# Changes to an antibody Fv directed at ribosome maturation factor RimM

The target is ribosome maturation factor RimM from Desulfobacterales.

Target sequence (residues cited without a prefix): MLQGDYLLIGKIVGVHGLKGVLKIVSFAESLSFFIPDSELILKHAGHEQQTCIVKWSKPHKQQNVLLCLYGIDNCTQAESLIDYELFVEASCLPELEQGTYYWKDLIGLWVFTEDETFLGELVSIMPTGSNDVYVIKDRDKEILIPALESVVLNINLEDQIMQVRLPEGLL

Starting Fv (heavy chain H: and light chain L:, each numbered sequentially): VH: EVHLLESGGNLVQPGGSLRLSCAASGFTFMAKEMSWVRQAPGKGLEWVSGVNPPGRKTDYADAVKGRFTITRDNSKNTLYLQMNSLRAEDTAIYYCAKTSLVRGKRLFLSWGQGTLVTVSS VL: DIQMTQSPSSLSASVGDRVTITCQASQDISSGLAWYQQKPGKAPELRIYDATKLLTGVPSRFSGSGSGTDFTFTISSLQPEDIATYYCQQALKLPLTFGPGTKVDIK

Computed backbone of the complex, before any changes:
């Protein structure tokens, strides 16, 4: 659903509760666009676009997401956003993270899933003939994660964090 | 909801020490950079220190380097500031803040209510 | 370190007046500027980030402009609830630094 410099990722369809929580129909296949501190763009016909920053999100029934935004704290504010569409700028898409990192910069990263479940620390990298394998360790547990674009979703070297989507069967 | 609550502010003599705590809830604490920001009575805001999610990379304002130590305990969702060799100019309200990285820039979107530190002879 | 200045240090204006606050950085920070509003006895609240972007829920009478070293914060029509001290912050690099603040009062 790319339109010029923007990707359509969802639509606000309702309000949940009394504290400004939004109910979203997600058009994205993952929650990676709705993680805390993500910048989103709100658009509605006849209104200037607005930017917003995610406070938190969580899954809610099939295809729905509960979304809380900074600055939206009550029902009245949330109801004013019903029918707005949610976009991300194409420049913020996470494709720039692949293949630009030195191994020394990746060792020590804390690794999380899309839903912010902690998997462990990246302690070593195993080179292969095709894709590197990241060795993630949490105490006595060890997880091997292939360095694929479909798996490694985001790397933030300042926070020393990596986000991944676990392939089925790796747990 | 995001909630930050500072504690440990007190009256202390110059040269003394104090440890501030900040209890965090309503977000994944271990995934977020945290900061201390202070404000002397009737004065402006001053960033004091920050720590990355693992707790390995720390940064300090020049005025506090070597005297203050920022730490975090991710198992207890708690941020700390150890303040040693306190001076009168360290008198301030100390805010705990969640540091949000948006477009590679650091913003303070969530703040605690602050805890008062008074350094007086 | 990037030093931030603000002008004026304080101002008084009538309800409905246009208010303008300026902020200068000692070196180029591109669009890496934020504006905070602090009401008495409260923690600061983000109003504008990336020099020009209003946080959701912020009234449209607030605006920001500028890039590089010179930035402007504007309240197009001052309201009584806008009485506060306003701070700019460079968000580009550590150590993070704030302007000295601008106190806004109603006449």
């Amino acid at each position: 659903m790319l339109q010029g410099d923007y990707l359509l990722i969802g639509k606000i369809v309702g309000v949940h509760g009394l504290k400004g929580v939004l109910k979203i129909v997600s058009f994205a296949e993952s929650l990676s666009f709705f993680i805390p501190d993500s910048e989103l763009i709100l658009k509605h016909a006849g209104h200037e676009q607005q930017t917003c920053i995610v406070k938190w999100s969580k899954p809610h029934k099939q295809q729905n997401v509960l979304l809380c935004l900074y600055g939206i704290d009550n029902c009245t504010q949330a109801e004013s956003l019903i029918d707005y569409e949610l976009f991300v700028e194409a420049s913020c898409l996470p494709e720039l993270e692949q293949g630009t990192y030195y191994w020394k910069d990746l060792i020590g990263l804390w690794v999380f899933t899309e839903d912010e479940t902690f998997l462990g620390e990246l302690v070593s990298i195993m080179p292969t003939g095709s894709n590197d394998v990241y060795v993630i360790k949490d105490r006595d547990k060890e997880i091997l994660i292939p360095a694929l674009e479909s798996v490694v979703l985001n790397i933030n070297l300042e926070d020393q964090i990596m986000q991944v989507r676990l392939p089925e069967g790796l747990l | 909801e995001v909630h930050l609550l500072e504690s440990g502010g007190n009256l202390v003599q110059p040269g003394g020490s104090l440890r501030l705590s900040c209890a965090a809830s309503g977000f994944t604490f271990m995934a977020k950079e945290m900061s201390w920001v202070r404000q002397a009575p009737g004065k402006g805001l001053e960033w004091v220190s920050g720590v990355n999610p693992p707790g390995r990379k720390t940064d300090y304002a020049d005025a506090v380097k070597g005297r203050f130590t920022i730490t975090r305990d991710n198992s207890k969702n708690t941020l700390y500031l150890q303040m040693n060799s306190l001076r009168a100019e360290d008198t301030a309200i100390y805010y705990c803040a969640k540091t949000s990285l948006v477009r590679g820039k650091r913003l303070f979107l969530s703040w605690g209510q602050g805890t008062l530190v008074t350094v007086s002879s | 370190d990037i030093q931030m200045t603000q002008s004026p240090s304080s101002l008084s204006a009538s309800v409905g007046d246009r208010v303008t606050i300026t902020c200068q950085a000692s070196q180029d920070i591109s669009s890496g500027l934020a504006w905070y509003q602090q009401k008495p006895g409260k923690a600061p609240e983000l109003r504008i980030y990336d020099a020009t972007k209003l946080l959701t829920g912020v009234p449209s009478r607030f605006s920001g402009s500028g890039s590089g070293t010179d930035f402007t914060f504007t309240i197009s029509s001052l309201q009584p609830e806008d009485i506060a001290t306003y701070y700019c912050q460079q968000a580009l690099k550590l150590p993070l630094t704030f302007g000295p603040g601008t106190k806004v009062d109603i006449k």

All structures and differences in binding described here are computed, and none has been measured.

1. The first candidate changes H:Ser100 to Ile in CDR-H3 and is predicted to engage the target more strongly than the starting design. The starting design has no reliable placement, whereas here the isoleucine rests against Asp37 and Ile53, both in target strands. Its larger nonpolar surface probably helps seat the loop. This candidate becomes the baseline.

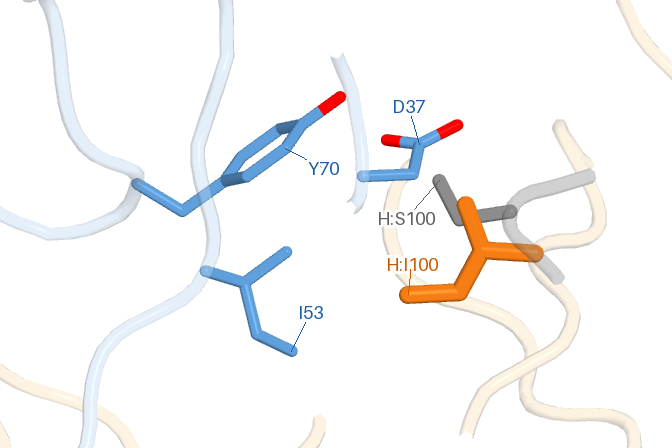
H:Ser100 to Ile near Asp37, Ile53 and Tyr70, with the old side chain gray, the new one orange and target residues blue. These views use one predicted model apiece and draw its polar contacts as dashes; the text goes by what most predictions agree on, which may be fewer bonds.

2. Changing H:Thr28 to Ser and H:Ile100 to Pro makes little predicted difference to complex formation. In CDR-H1, serine still hydrogen-bonds to Glu116, through that residue's backbone. Proline keeps the contact with Asp37 but gives up Ile53, which H:Val102 now touches, perhaps in compensation. The baseline stands.

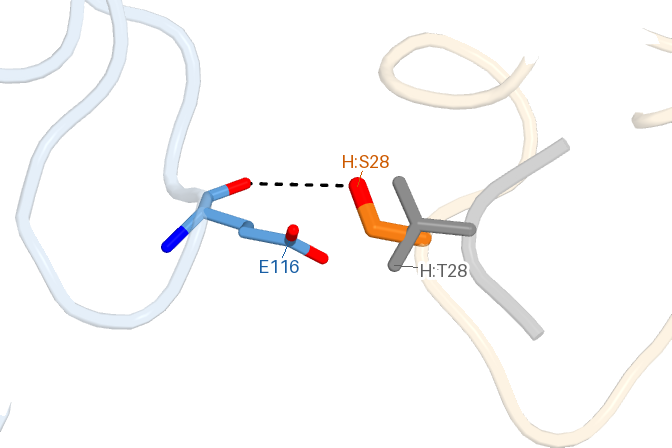
H:Thr28 to Ser, shown with Glu116.

3. With H:Pro54 to Lys and H:Arg103 to Lys, the binder is expected to bind far less tightly. The CDR-H2 proline lay against Trp110 and Gln160, and the CDR-H3 arginine formed salt bridges with Glu39 and Glu89. No dependable pose remains. A long, charged side chain may suit the Trp110 surface poorly, although the two effects are not separated. Neither change is kept.

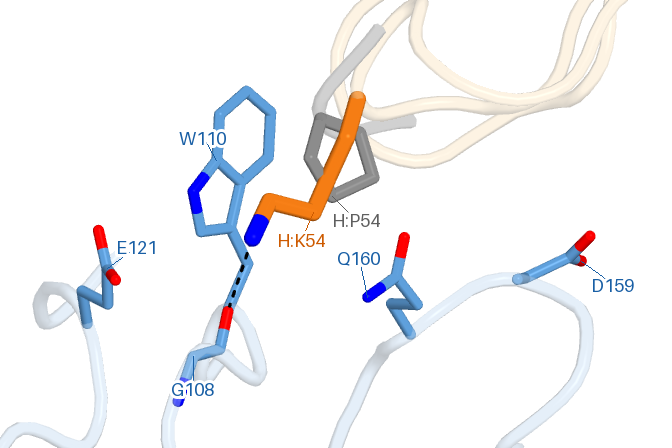
H:Pro54 to Lys, shown with Trp110, Glu121 and Gln160.

4. Following H:Pro53 to Gly and H:Lys57 to Ser, the modelled complex is much less stable. The proline contacted Asp159 and Ile161, while the lysine hydrogen-bonded to the Leu157 backbone and touched Gln160. Glycine may loosen CDR-H2 and serine may lack the necessary reach, but the candidate cannot be placed with confidence and is discarded.

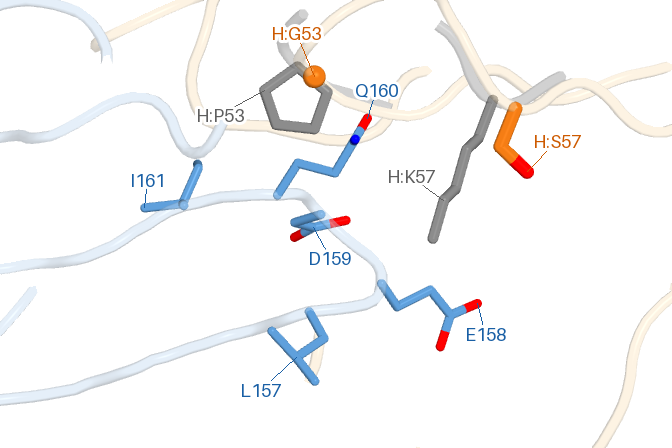
H:Pro53 to Gly and H:Lys57 to Ser, overlaid on the baseline pose beside target residues Leu157 to Ile161.

5. When H:Arg56 is changed to Asn and L:Tyr49 to Pro, predicted binding drops sharply. The CDR-H2 arginine paired with Glu121, hydrogen-bonded to the Gly108 backbone and touched Gln160. The framework tyrosine hydrogen-bonded to Glu39 and lay against Ile53. Asparagine removes a charge and proline could distort the framework, so either might explain the lack of a reliable pose. The baseline is retained.

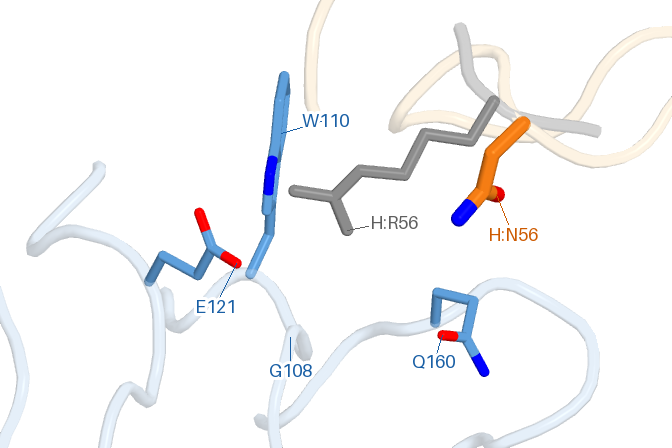
H:Arg56 to Asn, shown with Gly108, Glu121 and Gln160.

6. The candidate carrying H:Pro54 to Ile and L:Leu54 to Asn is predicted to engage the target far less strongly than the baseline. Its position on the target is uncertain. The CDR-L2 leucine bonded to Thr51 through its backbone, which asparagine could also do, so suspicion falls tentatively on the branched isoleucine beside Trp110. Both changes are dropped.

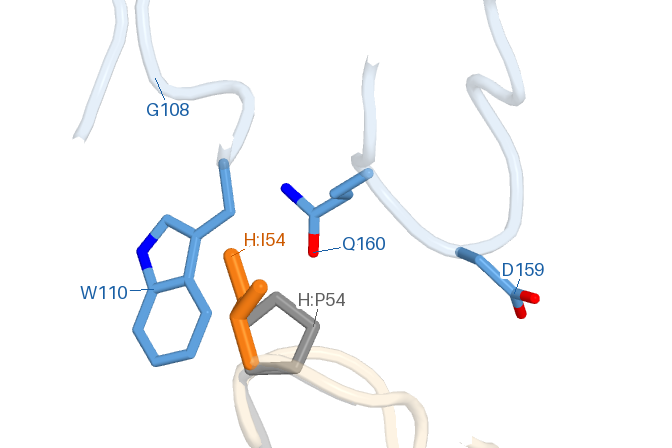
H:Pro54 to Ile, shown with Trp110, Asp159 and Gln160.

7. Changing H:Arg56 to Lys and L:Leu55 to Phe brings a large predicted loss in complex formation. Lysine preserves the charge but lacks the guanidinium group that can bridge Glu121 and the Gly108 backbone. In CDR-L2, phenylalanine adds bulk where leucine met Ile53. With no trustworthy pose, the cause remains open, and the baseline stands.

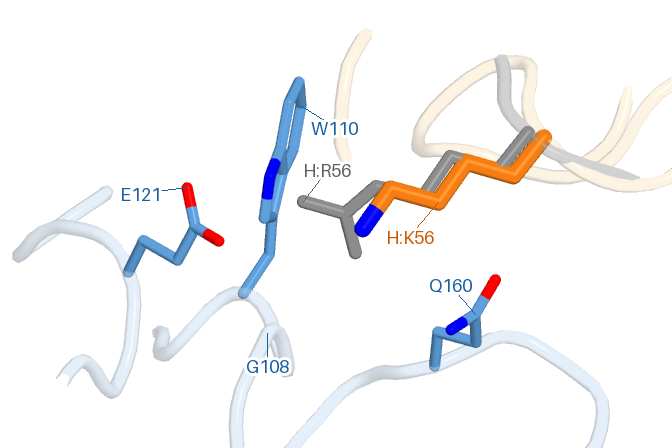
H:Arg56 to Lys, shown with Gly108, Trp110 and Glu121.

8. With H:Leu101 to Tyr and H:Arg103 to Lys, the binder is expected to bind more tightly. In CDR-H3, the leucine only grazed Asn156, whereas the broader tyrosine lies against Glu158 and Asp159 in a target loop. Lysine keeps the salt bridge to Glu89, loses that to Glu39 and meets the helical Cys92. Its acceptance here suggests that H:Lys54 was the liability in candidate 3. Both changes enter the baseline, and the gain cannot be divided between them.

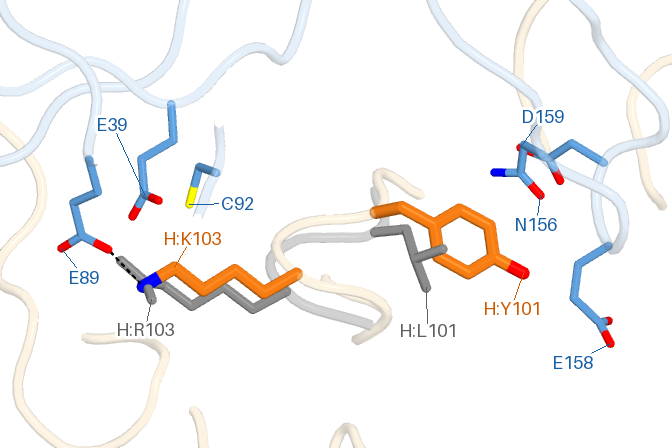
H:Leu101 to Tyr and H:Arg103 to Lys, shown with Glu39, Glu89, Cys92, Asn156, Glu158 and Asp159.

9. Following H:Lys32 to Arg, the modelled complex is about equally stable. This CDR-H1 position keeps its salt bridges with Asp37 and Glu116 and adds a hydrogen bond to the Pro36 backbone. Either positive side chain appears to satisfy the acidic pair. The baseline keeps lysine.

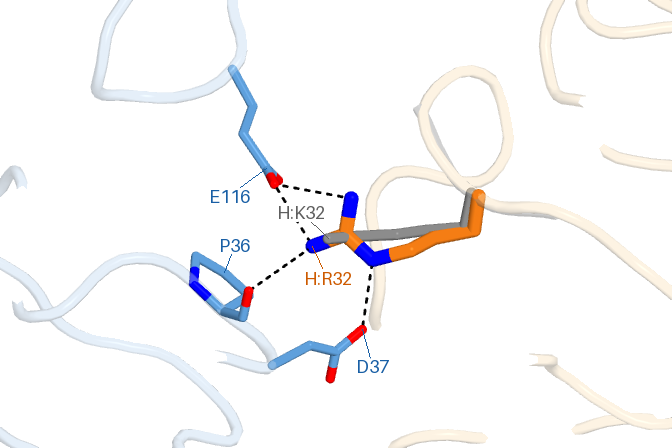
H:Lys32 to Arg, shown with Pro36, Asp37 and Glu116.

10. When H:Asn52 is changed to Asp and H:Arg106 to His, predicted binding falls steeply. The CDR-H2 asparagine hydrogen-bonded to Gln160 and the Glu158 backbone while touching Asp159, and the CDR-H3 arginine paired with Glu158. Adding a negative charge and removing a positive one beside this acidic loop plausibly explains why no convincing pose survives. The candidate is set aside.

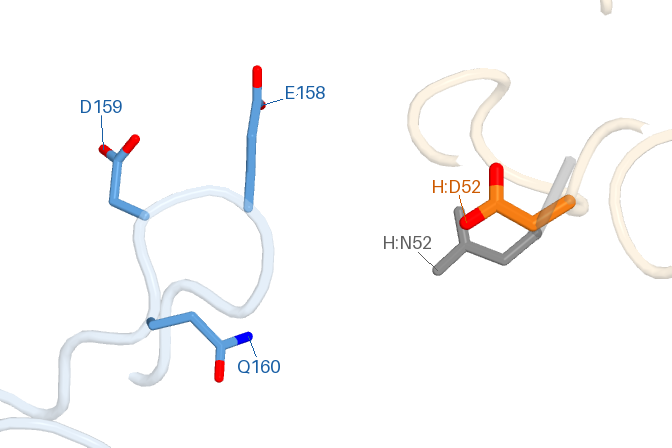
H:Asn52 to Asp, shown with Glu158, Asp159 and Gln160.

11. The candidate with H:Lys57 to Asn and H:Lys103 to His is predicted to engage the target much less strongly than the baseline. The lysines reached the Leu157 backbone and Glu89, respectively. Both replacements are shorter and largely uncharged, which may matter on so acidic a surface. The pose is unresolved, and both lysines stay.

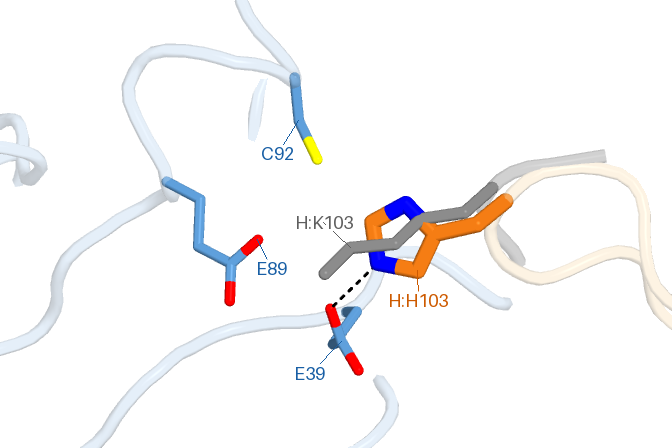
H:Lys103 to His, shown with Glu39, Glu89 and Cys92.

12. Changing L:Leu54 to Tyr has little predicted consequence for complex formation. In this baseline the leucine scarcely meets Thr51, while tyrosine hydrogen-bonds to Glu48 and pairs backbone to backbone with Thr51. Losses elsewhere may offset these gains, since H:Lys98 gives up its salt bridge with Asp37 and L:Thr56 its bond to the Tyr70 backbone. The change is not adopted.

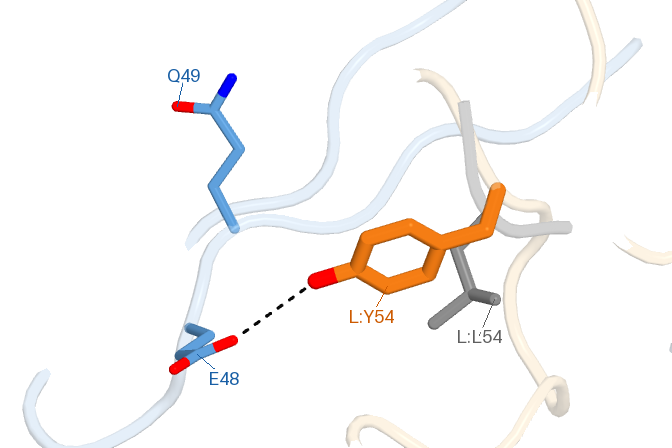
L:Leu54 to Tyr, shown with Glu48 and Gln49.

13. With H:Pro54 to Ala and H:Leu109 to Val, the binder is expected to bind about as tightly as the baseline. Alanine keeps Trp110 but loses Gln160, and the CDR-H3 valine keeps Tyr70 but loses Ile53. The backbone partners of H:Asn52 and H:Lys57 each shift along the target loop by one residue. Taken with the lysine and isoleucine candidates, this suggests that H:54 needs compactness more than proline itself. The baseline is unchanged.

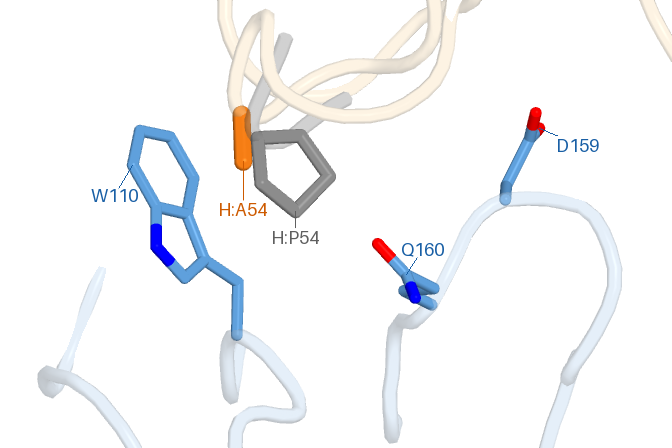
H:Pro54 to Ala, shown with Trp110, Asp159 and Gln160.

14. Following H:Asn52 to Tyr, the modelled complex is far less stable. No reliable pose is found, and here a single change is responsible. The aromatic ring is probably too large to reproduce the amide's hydrogen bonds with Gln160 and the Glu158 backbone. Together with the aspartate candidate, this points to a need for a small, neutral, polar side chain. Asparagine is retained.

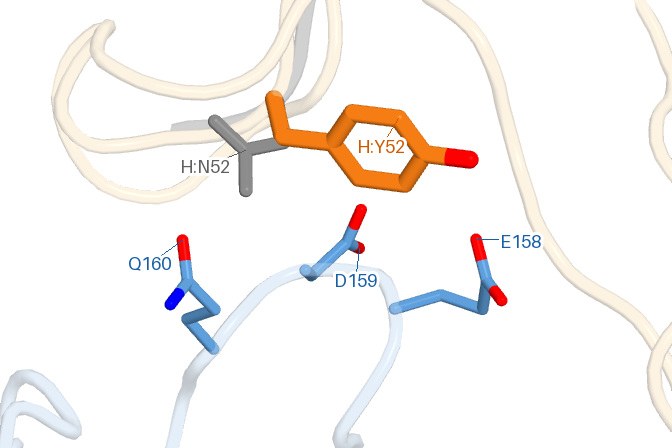
H:Asn52 to Tyr, overlaid on the baseline pose beside Glu158, Asp159 and Gln160.

15. When H:Glu33 is changed to Ser and L:Tyr49 to Ser, predicted binding rises. The CDR-H1 glutamate sat close to the like-charged Asp159, with which serine instead forms a hydrogen bond. The light-chain serine only brushes Glu39, surrendering the tyrosine's hydrogen bond there and its packing on Thr51 and Ile53, while L:Thr56 gains a bond to the Thr51 backbone. H:Tyr101 loses contact with Asp159. Relief of repulsion is a plausible source of the gain, although neither change is tested alone. Both are kept.

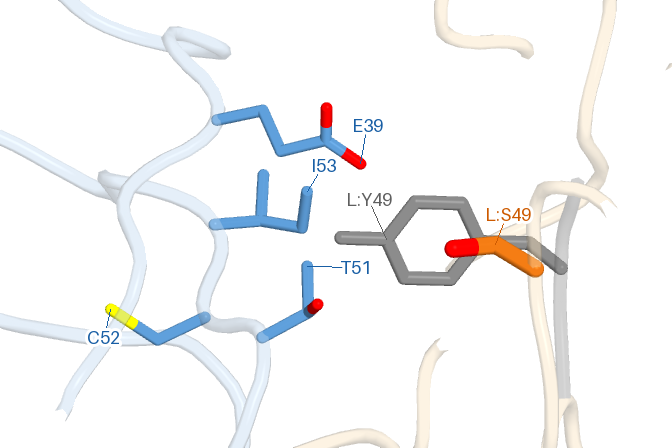
L:Tyr49 to Ser, shown with Glu39, Thr51 and Ile53.

The best design overall is candidate 15, which carries H:Ser33, H:Ile100, H:Tyr101, H:Lys103 and L:Ser49. It is predicted to bind far better than the starting design, with moderate confidence in the interface.

Final sequence: VH: EVHLLESGGNLVQPGGSLRLSCAASGFTFMAKSMSWVRQAPGKGLEWVSGVNPPGRKTDYADAVKGRFTITRDNSKNTLYLQMNSLRAEDTAIYYCAKTIYVKGKRLFLSWGQGTLVTVSS VL: DIQMTQSPSSLSASVGDRVTITCQASQDISSGLAWYQQKPGKAPELRISDATKLLTGVPSRFSGSGSGTDFTFTISSLQPEDIATYYCQQALKLPLTFGPGTKVDIK

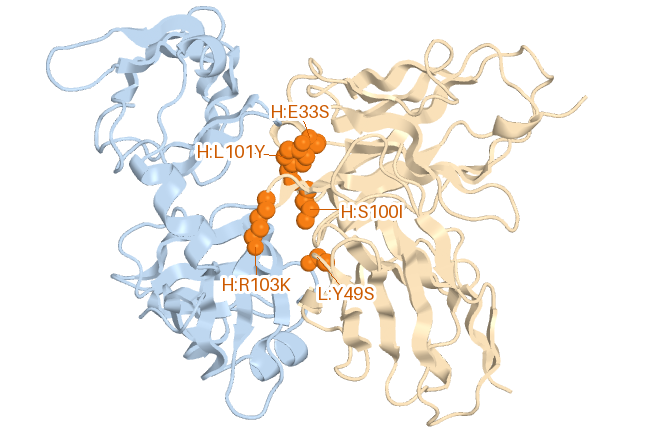
The final complex, with the target pale blue, the binder pale orange and side chains that differ from the start as orange spheres.

The predictions favor a binder that meets this acidic surface with long, positive side chains. In the final model, H:Lys32 and H:Lys98 pair with Asp37, H:Lys103 and L:Lys53 with Glu39 and Glu89, H:Arg56 with Glu121, and H:Arg106 with Glu158. Lysine or arginine appears to serve at H:32 and H:103, whereas arginine is the safer choice at H:56.

The segment from Leu157 to Ile161 appears to suit small, neutral hydrogen-bonding residues at H:33 and H:52, with H:Pro53, H:Lys57 and H:Tyr101 alongside. Nonpolar contacts complete the interface: H:Ile100 and H:Leu109 meet Ile53, while H:Met30 and a compact residue at H:54 meet Trp110. The predictions argue against bulk at H:52 and, less certainly because the changes came in pairs, against bulk at H:54, negative charge near Glu158 and Asp159, and short, uncharged replacements for the interface lysines and arginines.